Side-chain substitutions in a minibinder against the T6SS amidase effector protein 4

The target was amidase effector protein 4 of the type VI secretion system (T6SS) from Bacteroidota, possibly a single domain of it. The binder was a 76-residue minibinder with three helices.

Target sequence: MALFDRLWTNLPTNLVFPCDQVRYQNQCAIRMSVALQKSEISVRDCPAVKCDFHLSEHNTIKHFLRAQELANWFKQSGLFGKTNIYERATLNKLGTRAVFSNRKGIIFIEDGWGPTDHIDLWNGQFIKNGGSDYLEKGVRIWFWDVLQKGLPGLDHCLIPDR

Starting design: MRYRDLAEEKAREIYEEGYEDYLDAYEDSGLSAEEKEAEARKMALNMLAFEIVYAKKRGNRELARALLRIRAEKKQ

Computed backbone of the complex, before any changes:
Amino acid sequence: MALFDRLWTNLPTNLVFPCDQVRYQNQCAIRMSVALQKSEISVRDCPAVKCDFHLSEHNTIKHFLRAQELANWFKQSGLFGKTNIYERATLNKLGTRAVFSNRKGIIFIEDGWGPTDHIDLWNGQFIKNGGSDYLEKGVRIWFWDVLQKGLPGLDHCLIPDR
Amino acid sequence: MRYRDLAEEKAREIYEEGYEDYLDAYEDSGLSAEEKEAEARKMALNMLAFEIVYAKKRGNRELARALLRIRAEKKQ
Repeated sequence: MALFDRLWTNLPTNLVFPCDQVRYQNQCAIRMSVALQKSEISVRDCPAVKCDFHLSEHNTIKHFLRAQELANWFKQSGLFGKTNIYERATLNKLGTRAVFSNRKGIIFIEDGWGPTDHIDLWNGQFIKNGGSDYLEKGVRIWFWDVLQKGLPGLDHCLIPDR
Repeated sequence: MRYRDLAEEKAREIYEEGYEDYLDAYEDSGLSAEEKEAEARKMALNMLAFEIVYAKKRGNRELARALLRIRAEKKQ
């Protein structure tokens, strides 16, 4: 299974609230945190602010609270390669759909709802937890291409080490 | 072909395909040719690292060892 497909499968839908819904109404970063960790991507070095609820879940799954802090970490760490940053004016000129059509990756929408951001996955046609209008939001869109392919033939033919 | 040889061959394919895919993805990025190659190489190595962790989690130590050998080879 390709890395993108693992991330997509592991990203909770917006009907799921992995953390305290009363304290954290916007959980896009928490959902991305779940997707990364369930996909076996190390978040050990991520400095983003974490929730302090559900201590047993913190020992298993860390909940990073802020989308901007996750995006900053992806940029600084190079974990997903080059950060492609598109200013709104550039997107308006090129056509937002033309820029993102047939690309798969992580998408971060900066200041799309006033000061509120969004972080999610883009599969070439859809944001998993957002409407079609989300690409028209924000002053900037940050994008990381996630192109890694898995080893599907070997996964099915392998005998567990005993 | 022995399983180890098959696993190493597939690991090399992941690296080479990943390198070319990211090189193509970065074509219009504004990076120099040297920068694009360095970034694509980094991502091809990261692909192997992701698969190593995934193989270990599934208990597939032979695949994890093959991936580790190829990652070490490509880092040189």

All structures and changes in binding described here were computed, and none was measured.

The starting design sat mainly on target loops. In binder helix 1, Tyr3, Leu6, Lys10 and Ile14 lay along the target's Leu151, Leu154 and Leu158. Further on, binder Asp21, Tyr22 and Tyr26 met target Lys149, Asp145, Leu147 and Lys82. Helix 2 set Phe50 against target Leu3 and Leu79, and placed Glu51 and Arg58 in salt bridges with target Arg6 and Asp155, respectively. Helix 3 reached target Leu151 through Leu63 and Leu67.

Each variant was built on the current lead, meaning the best design up to that point, and compared with it. The starting design was the first lead.

1. A25N, in helix 1, ranked lower than the current lead. Binder Ala25 had only grazed target Asp145 and Leu147, whereas asparagine packed against both and hydrogen-bonded to Asp145. Binder Asn46 also gained hydrogen bonds to the target backbone, while binder Leu67 left target Leu151. These contacts did not readily explain the decline, and showed that added hydrogen bonds need not improve a design.

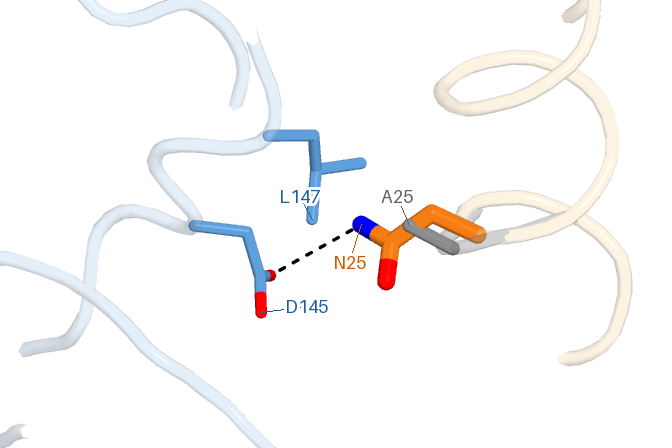
A25N beside target Asp145 and Leu147, with the old side chain in gray, the new one in orange and target residues in blue. Only one of the repeated predictions is pictured each time, with dashes for its possible hydrogen bonds; the description keeps to bonds found in a majority of the models.

2. K42Q, in helix 2, left predicted affinity essentially unchanged. The binder's lysine had hardly reached target Gly78, and the neutral glutamine made no lasting contact, so the positive charge appeared dispensable. Binder Leu67 again left target Leu151, here without evident cost. The lead stayed the same.

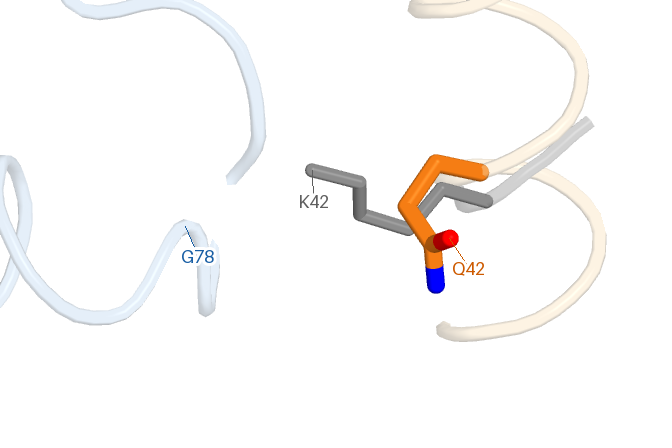
K42Q near target Gly78.

3. F50W, in helix 2, was predicted to destabilize the complex severely. Binder Phe50 had rested on target Leu3 and Leu79, and the tryptophan variant could not be placed reliably. Tryptophan's indole is larger than a phenyl ring and carries a polar NH, so it probably suited this hydrophobic patch less well.

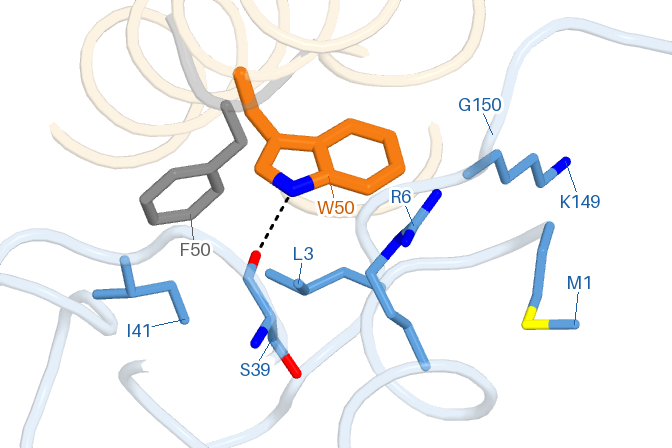
F50W among target residues including Leu3, Arg6 and Ile41.

4. A25S in helix 1, with L63Y in helix 3, ranked far lower. Binder Ala25 had sat at the edge of target Asp145 and Leu147, and binder Leu63 against target Leu151. Both substitutions brought a hydroxyl group to a previously nonpolar position, but with no dependable model of the complex, neither could be singled out.

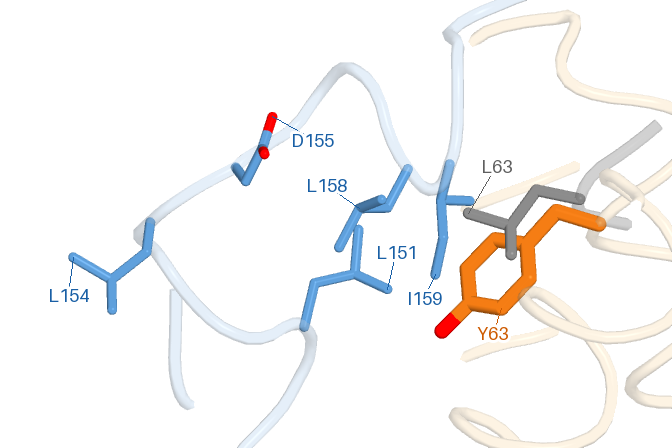
L63Y beside target residues including Leu151, Leu154 and Leu158.

5. L31M and G59P, both in binder loops, sharply decreased predicted affinity. Binder Leu31 had packed against target Lys82, while binder Gly59 had no regular partner, and the variant's position was uncertain. Proline cannot adopt many backbone angles open to glycine and may have distorted the turn after helix 2, although the methionine could also have contributed.

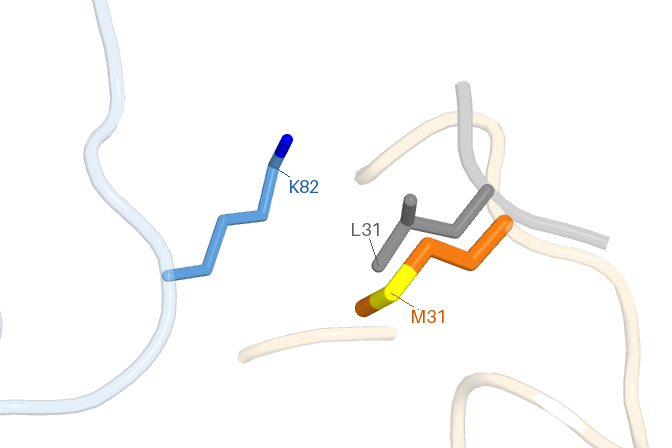
L31M next to target Lys82.

6. R58K, in helix 2, ranked about level with the current lead and was not kept. Binder Arg58 had formed a salt bridge with target Asp155 but also lay near the like charge of target Arg6. Lysine held no steady contact, and binder Leu6 slipped off target Leu154. Losing an attraction and a repulsion together may have roughly balanced out.

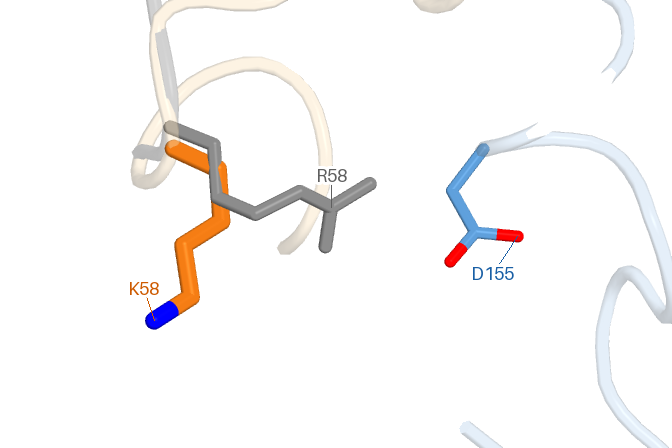
R58K near target Asp155.

7. E17Q in helix 1, with L67P in helix 3, was expected to hurt binding badly. Binder Glu17 had just brushed target Lys149, and binder Leu67 had packed on target Leu151. The variant gave no trustworthy binding arrangement. Proline disrupts a helix's backbone hydrogen bonding, making it the likelier cause, though the loss of negative charge near Lys149 was not tested separately.

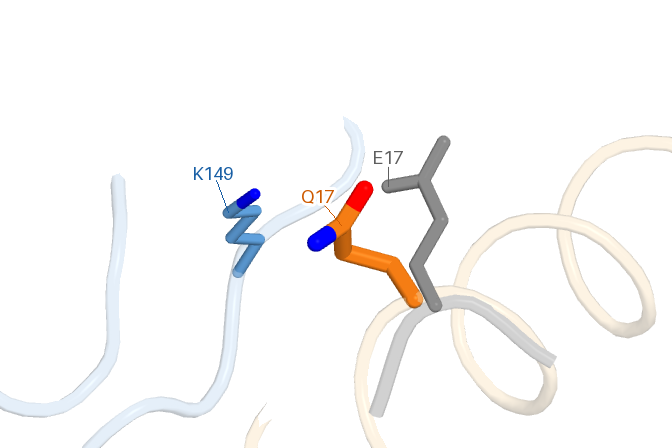
E17Q near target Lys149, with the variant superimposed on the earlier design's pose.

8. A25V decreased predicted affinity. Alanine's light contact with target Asp145 and Leu147 gave way to a complex that could not be modelled with confidence. Both a polar and a nonpolar replacement had now fared worse, suggesting that this binder position favored alanine's small size, its strong preference for helices, or both.

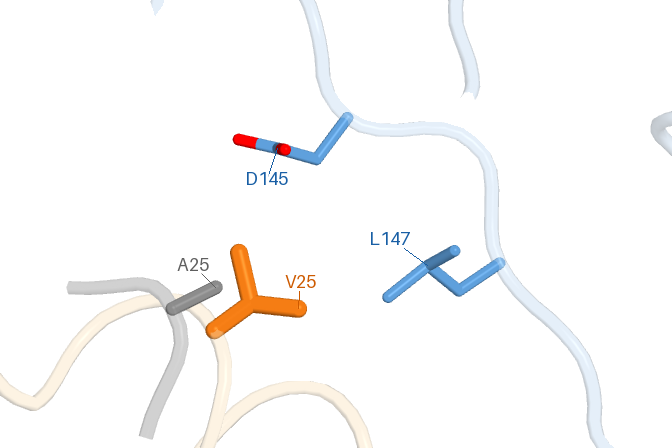
A25V beside target Asp145 and Leu147.

9. E51K in helix 2, with L63I in helix 3, was predicted to destabilize the complex greatly. Binder Glu51 had paired with target Arg6 and hydrogen-bonded to target Gln148, while binder Leu63 lay on target Leu151. No convincing placement emerged. A lysine facing Arg6 would turn attraction into repulsion, a plausible cause, but the isoleucine's share remained unknown.

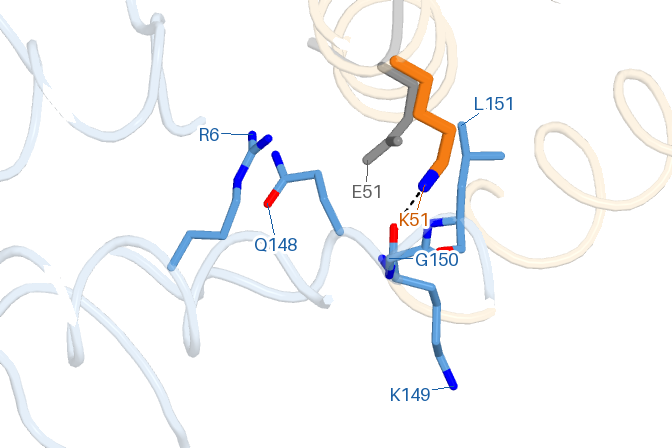
E51K among target residues including Arg6, Gln148 and Leu151.

10. K10H and Y26S, both in helix 1, ranked much lower. Binder Lys10 had lain across target Leu151 and Leu154, and binder Tyr26 had packed on target Lys82 and hydrogen-bonded to its backbone. The new contacts could not be established. Histidine lacks lysine's long flexible chain, and serine lacks tyrosine's ring and reach, so either could have mattered.

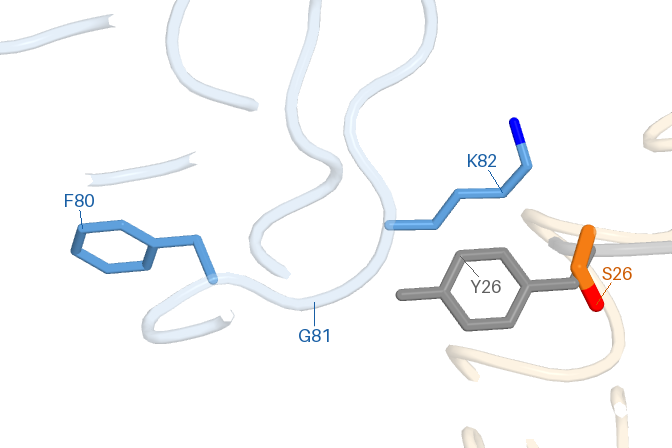
Y26S near target Phe80, Gly81 and Lys82, with the variant overlaid on the earlier design's pose.

11. A25V, now combined with N46Q in helix 2, was expected to hurt binding. Valine packed on target Asp145 and Leu147, and glutamine hydrogen-bonded to the backbone of target Leu79, all residues that the original side chains had only skimmed. However, the binder shifted. Its Lys10, Ile14 and Met47 found new partners, while its Leu6, Leu63 and Leu67 lost their contacts with target leucines. Local gains may have come at the expense of the wider fit.

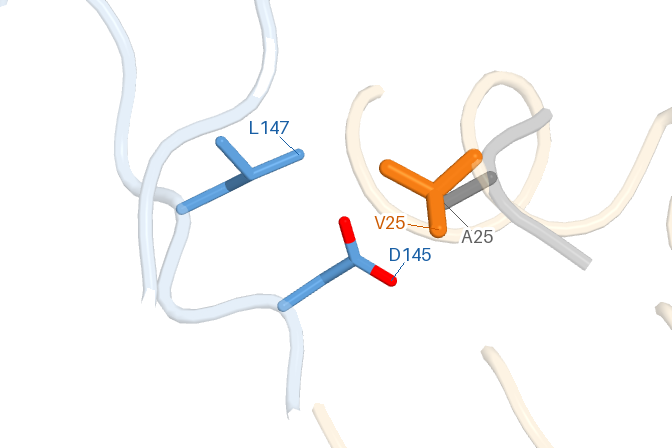
A25V, from the variant also carrying N46Q, beside target Asp145 and Leu147.

12. Y19F in helix 1, with V53A in helix 2, increased predicted affinity. Binder position 19 had no steady target contact before or after. Binder Val53 had pressed on target Glu40, which alanine scarcely reached, and binder Asn46 gained a hydrogen bond to the backbone of target Leu79. Less nonpolar bulk beside a carboxylate might have let helix 2 settle, or Phe19 might have acted within the binder. Their effects were not separated, and both were carried forward in the new lead.

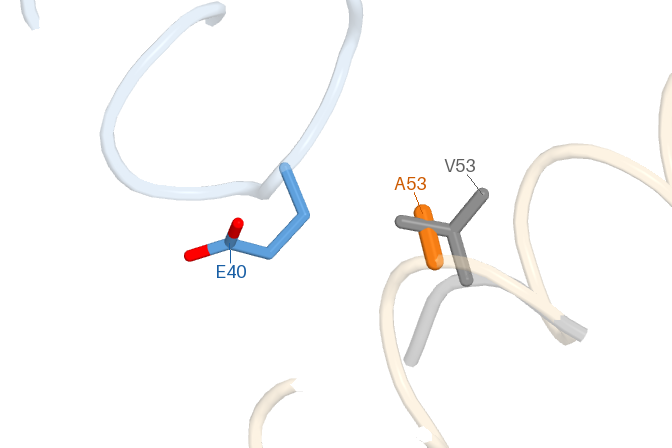
V53A next to target Glu40.

13. D21T and A25S, both in helix 1, ranked far below the new lead. Binder Asp21 had packed on target Leu147 and formed a salt bridge with target Lys149, with binder Ala25 a helical turn away. The variant's placement was unreliable. Neutral threonine could not keep the salt bridge, but serine had also appeared in the much weaker-ranked variant 4, so either substitution could have been responsible.

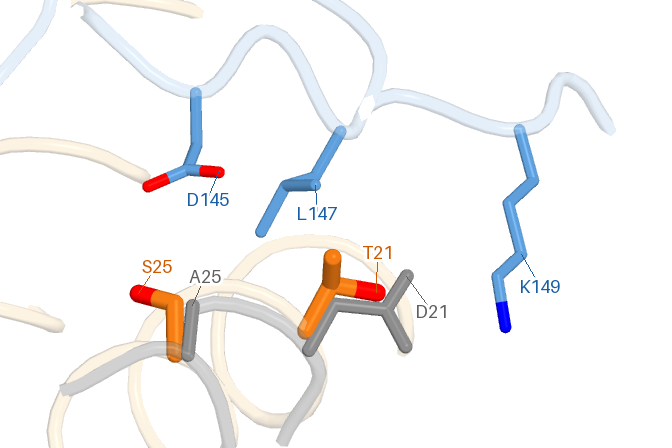
D21T and A25S near target Asp145, Leu147 and Lys149, with the variant superimposed on the earlier design's pose.

14. F50W with R58K decreased predicted affinity. In the current lead, binder Phe50 touched target Leu3, Ile41, Leu79 and Phe80. Tryptophan was accommodated this time but lost Ile41, and lysine gave up the salt bridge to target Asp155. The separate results on the starting design, in variants 3 and 6, pointed to tryptophan as the likelier cause.

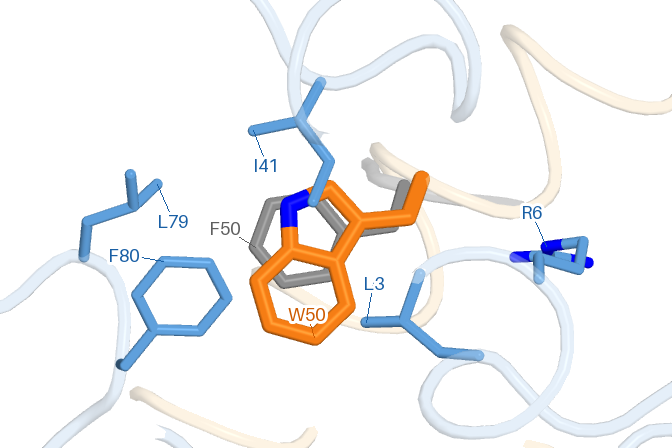
F50W among target Leu3, Arg6, Ile41, Leu79 and Phe80.

15. L63F, in helix 3, was expected neither to help nor to hurt appreciably. Binder Leu63 packed on target Leu154 in this lead, and phenylalanine did the same. The position apparently tolerated a larger hydrophobic side chain without benefiting from it, and leucine was retained.

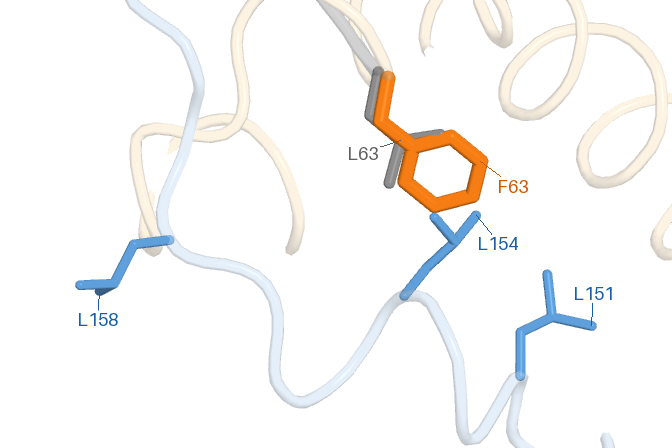
L63F beside target Leu151, Leu154 and Leu158.

16. Y22F in helix 1, with R58L in helix 2, was predicted to destabilize the complex strongly. Binder Tyr22 had packed on target Asp145 and Leu147 and hydrogen-bonded to their backbones, while binder Arg58 paired with target Asp155. No reliable structure of the complex resulted. Since variant 6 had shed that salt bridge at little cost, the missing tyrosine hydroxyl was the stronger suspect, though leucine at position 58 was never tested alone.

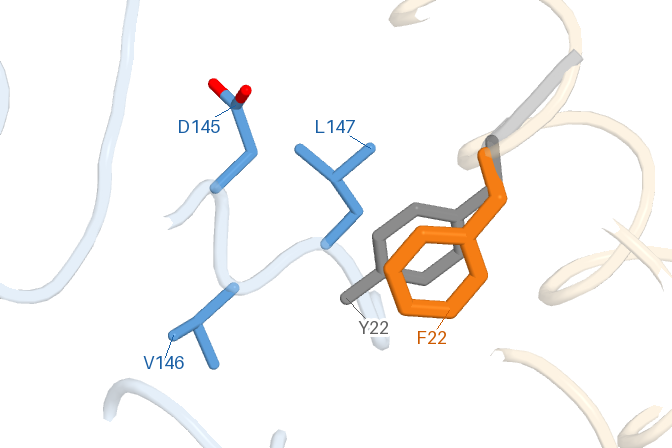
Y22F near target Asp145, Val146 and Leu147, with the variant overlaid on the earlier design's pose.

17. E17W ranked lower than the current lead. Where the binder's glutamate had only approached target Lys149, tryptophan packed on it and on target Leu151. Binder Met47 gained target Leu3, while binder Lys10 lost target Leu154. The added packing perhaps failed to repay that loss and the removal of a negative charge near Lys149.

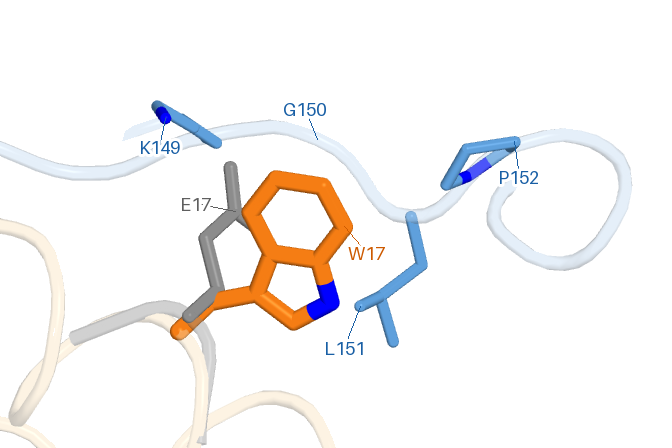
E17W beside target Lys149, Gly150, Leu151 and Pro152.

18. D21E in helix 1, with L45F in helix 2, greatly decreased predicted affinity. Glutamate kept the contact with target Leu147 and the salt bridge to target Lys149, and also packed against that lysine. Binder position 45 had no steady target contact in either form, and binder Lys10 left target Leu154. The contacts did not account for so large a drop.

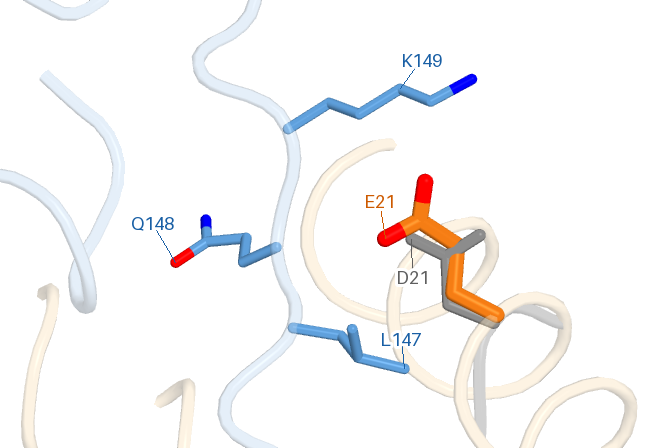
D21E beside target Leu147, Gln148 and Lys149.

19. I14F, in helix 1, was expected to help binding substantially. Binder Ile14 had touched only target Leu151, whereas phenylalanine also covered target Gln148 and Gly150, and binder Met47 gained contact with target Leu3. Glycine has no side chain, so the flat ring probably could lie close along this loop while keeping its hold on the leucine. The substitution was kept.

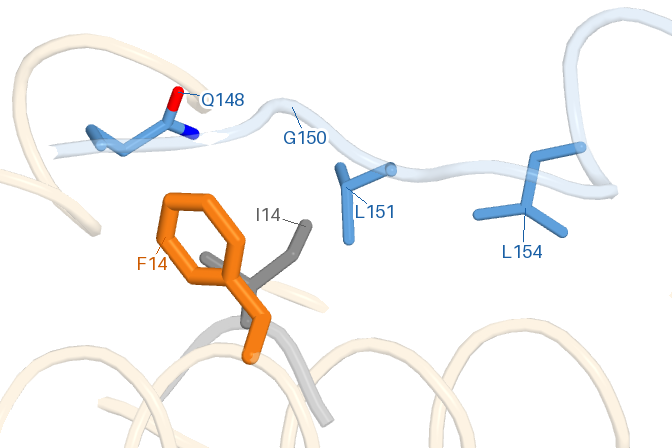
I14F among target Gln148, Gly150, Leu151 and Leu154.

Variant 19 was the best design overall. It carried I14F, Y19F and V53A, ranked far higher than the starting design, and had a confidently predicted interface.

Final design: MRYRDLAEEKAREFYEEGFEDYLDAYEDSGLSAEEKEAEARKMALNMLAFEIAYAKKRGNRELARALLRIRAEKKQ

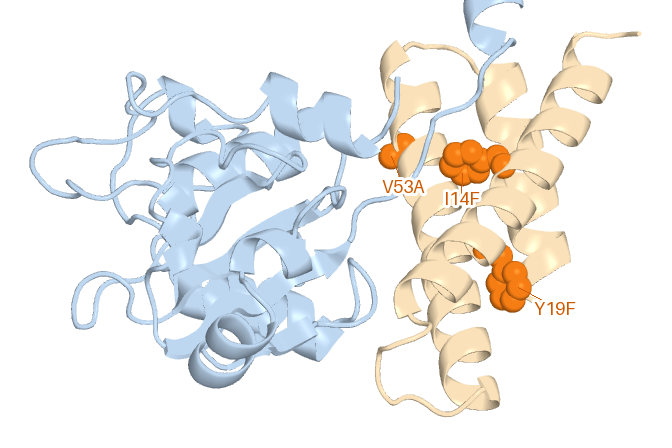
The whole final complex, with the target in pale blue, the binder in pale orange and the side chains that differ from the start as orange spheres.

For this target, the predictions favored well-fitted aromatic rings at two sites. Phenylalanine at binder position 14, over target Gln148, Gly150 and Leu151, gave the only gain traceable to a single substitution. Phenylalanine at binder position 50 suited the patch of target Leu3, Ile41, Leu79 and Phe80 better than tryptophan. Binder Leu6, Leu63 and Leu67 added hydrophobic cover on target Leu151 and Leu154, with phenylalanine also tolerated at position 63.

Around this packing, the favored design kept tyrosines at binder positions 22 and 26, and asparagine at 46, to hydrogen-bond with target loop backbones. It also set acidic side chains opposite basic ones, with binder Glu17 and Asp21 at target Lys149 and binder Glu51 at target Arg6. Most of these positions were changed only in paired substitutions, so their individual importance remained an inference. Alanine was preferred at binder position 25, and alanine at 53 was favored together with phenylalanine at 19. The charge of binder Lys42 and the salt bridge of binder Arg58 seemed to matter little.

The predictions argued against larger side chains at binder position 25 and against tryptophan at 17 or 50. Less directly, they disfavored reversing the charge at 51, removing the hydroxyl at 22, and placing proline at 59 or 67. Extra contacts alone were a poor guide, since several variants gained them and still ranked lower.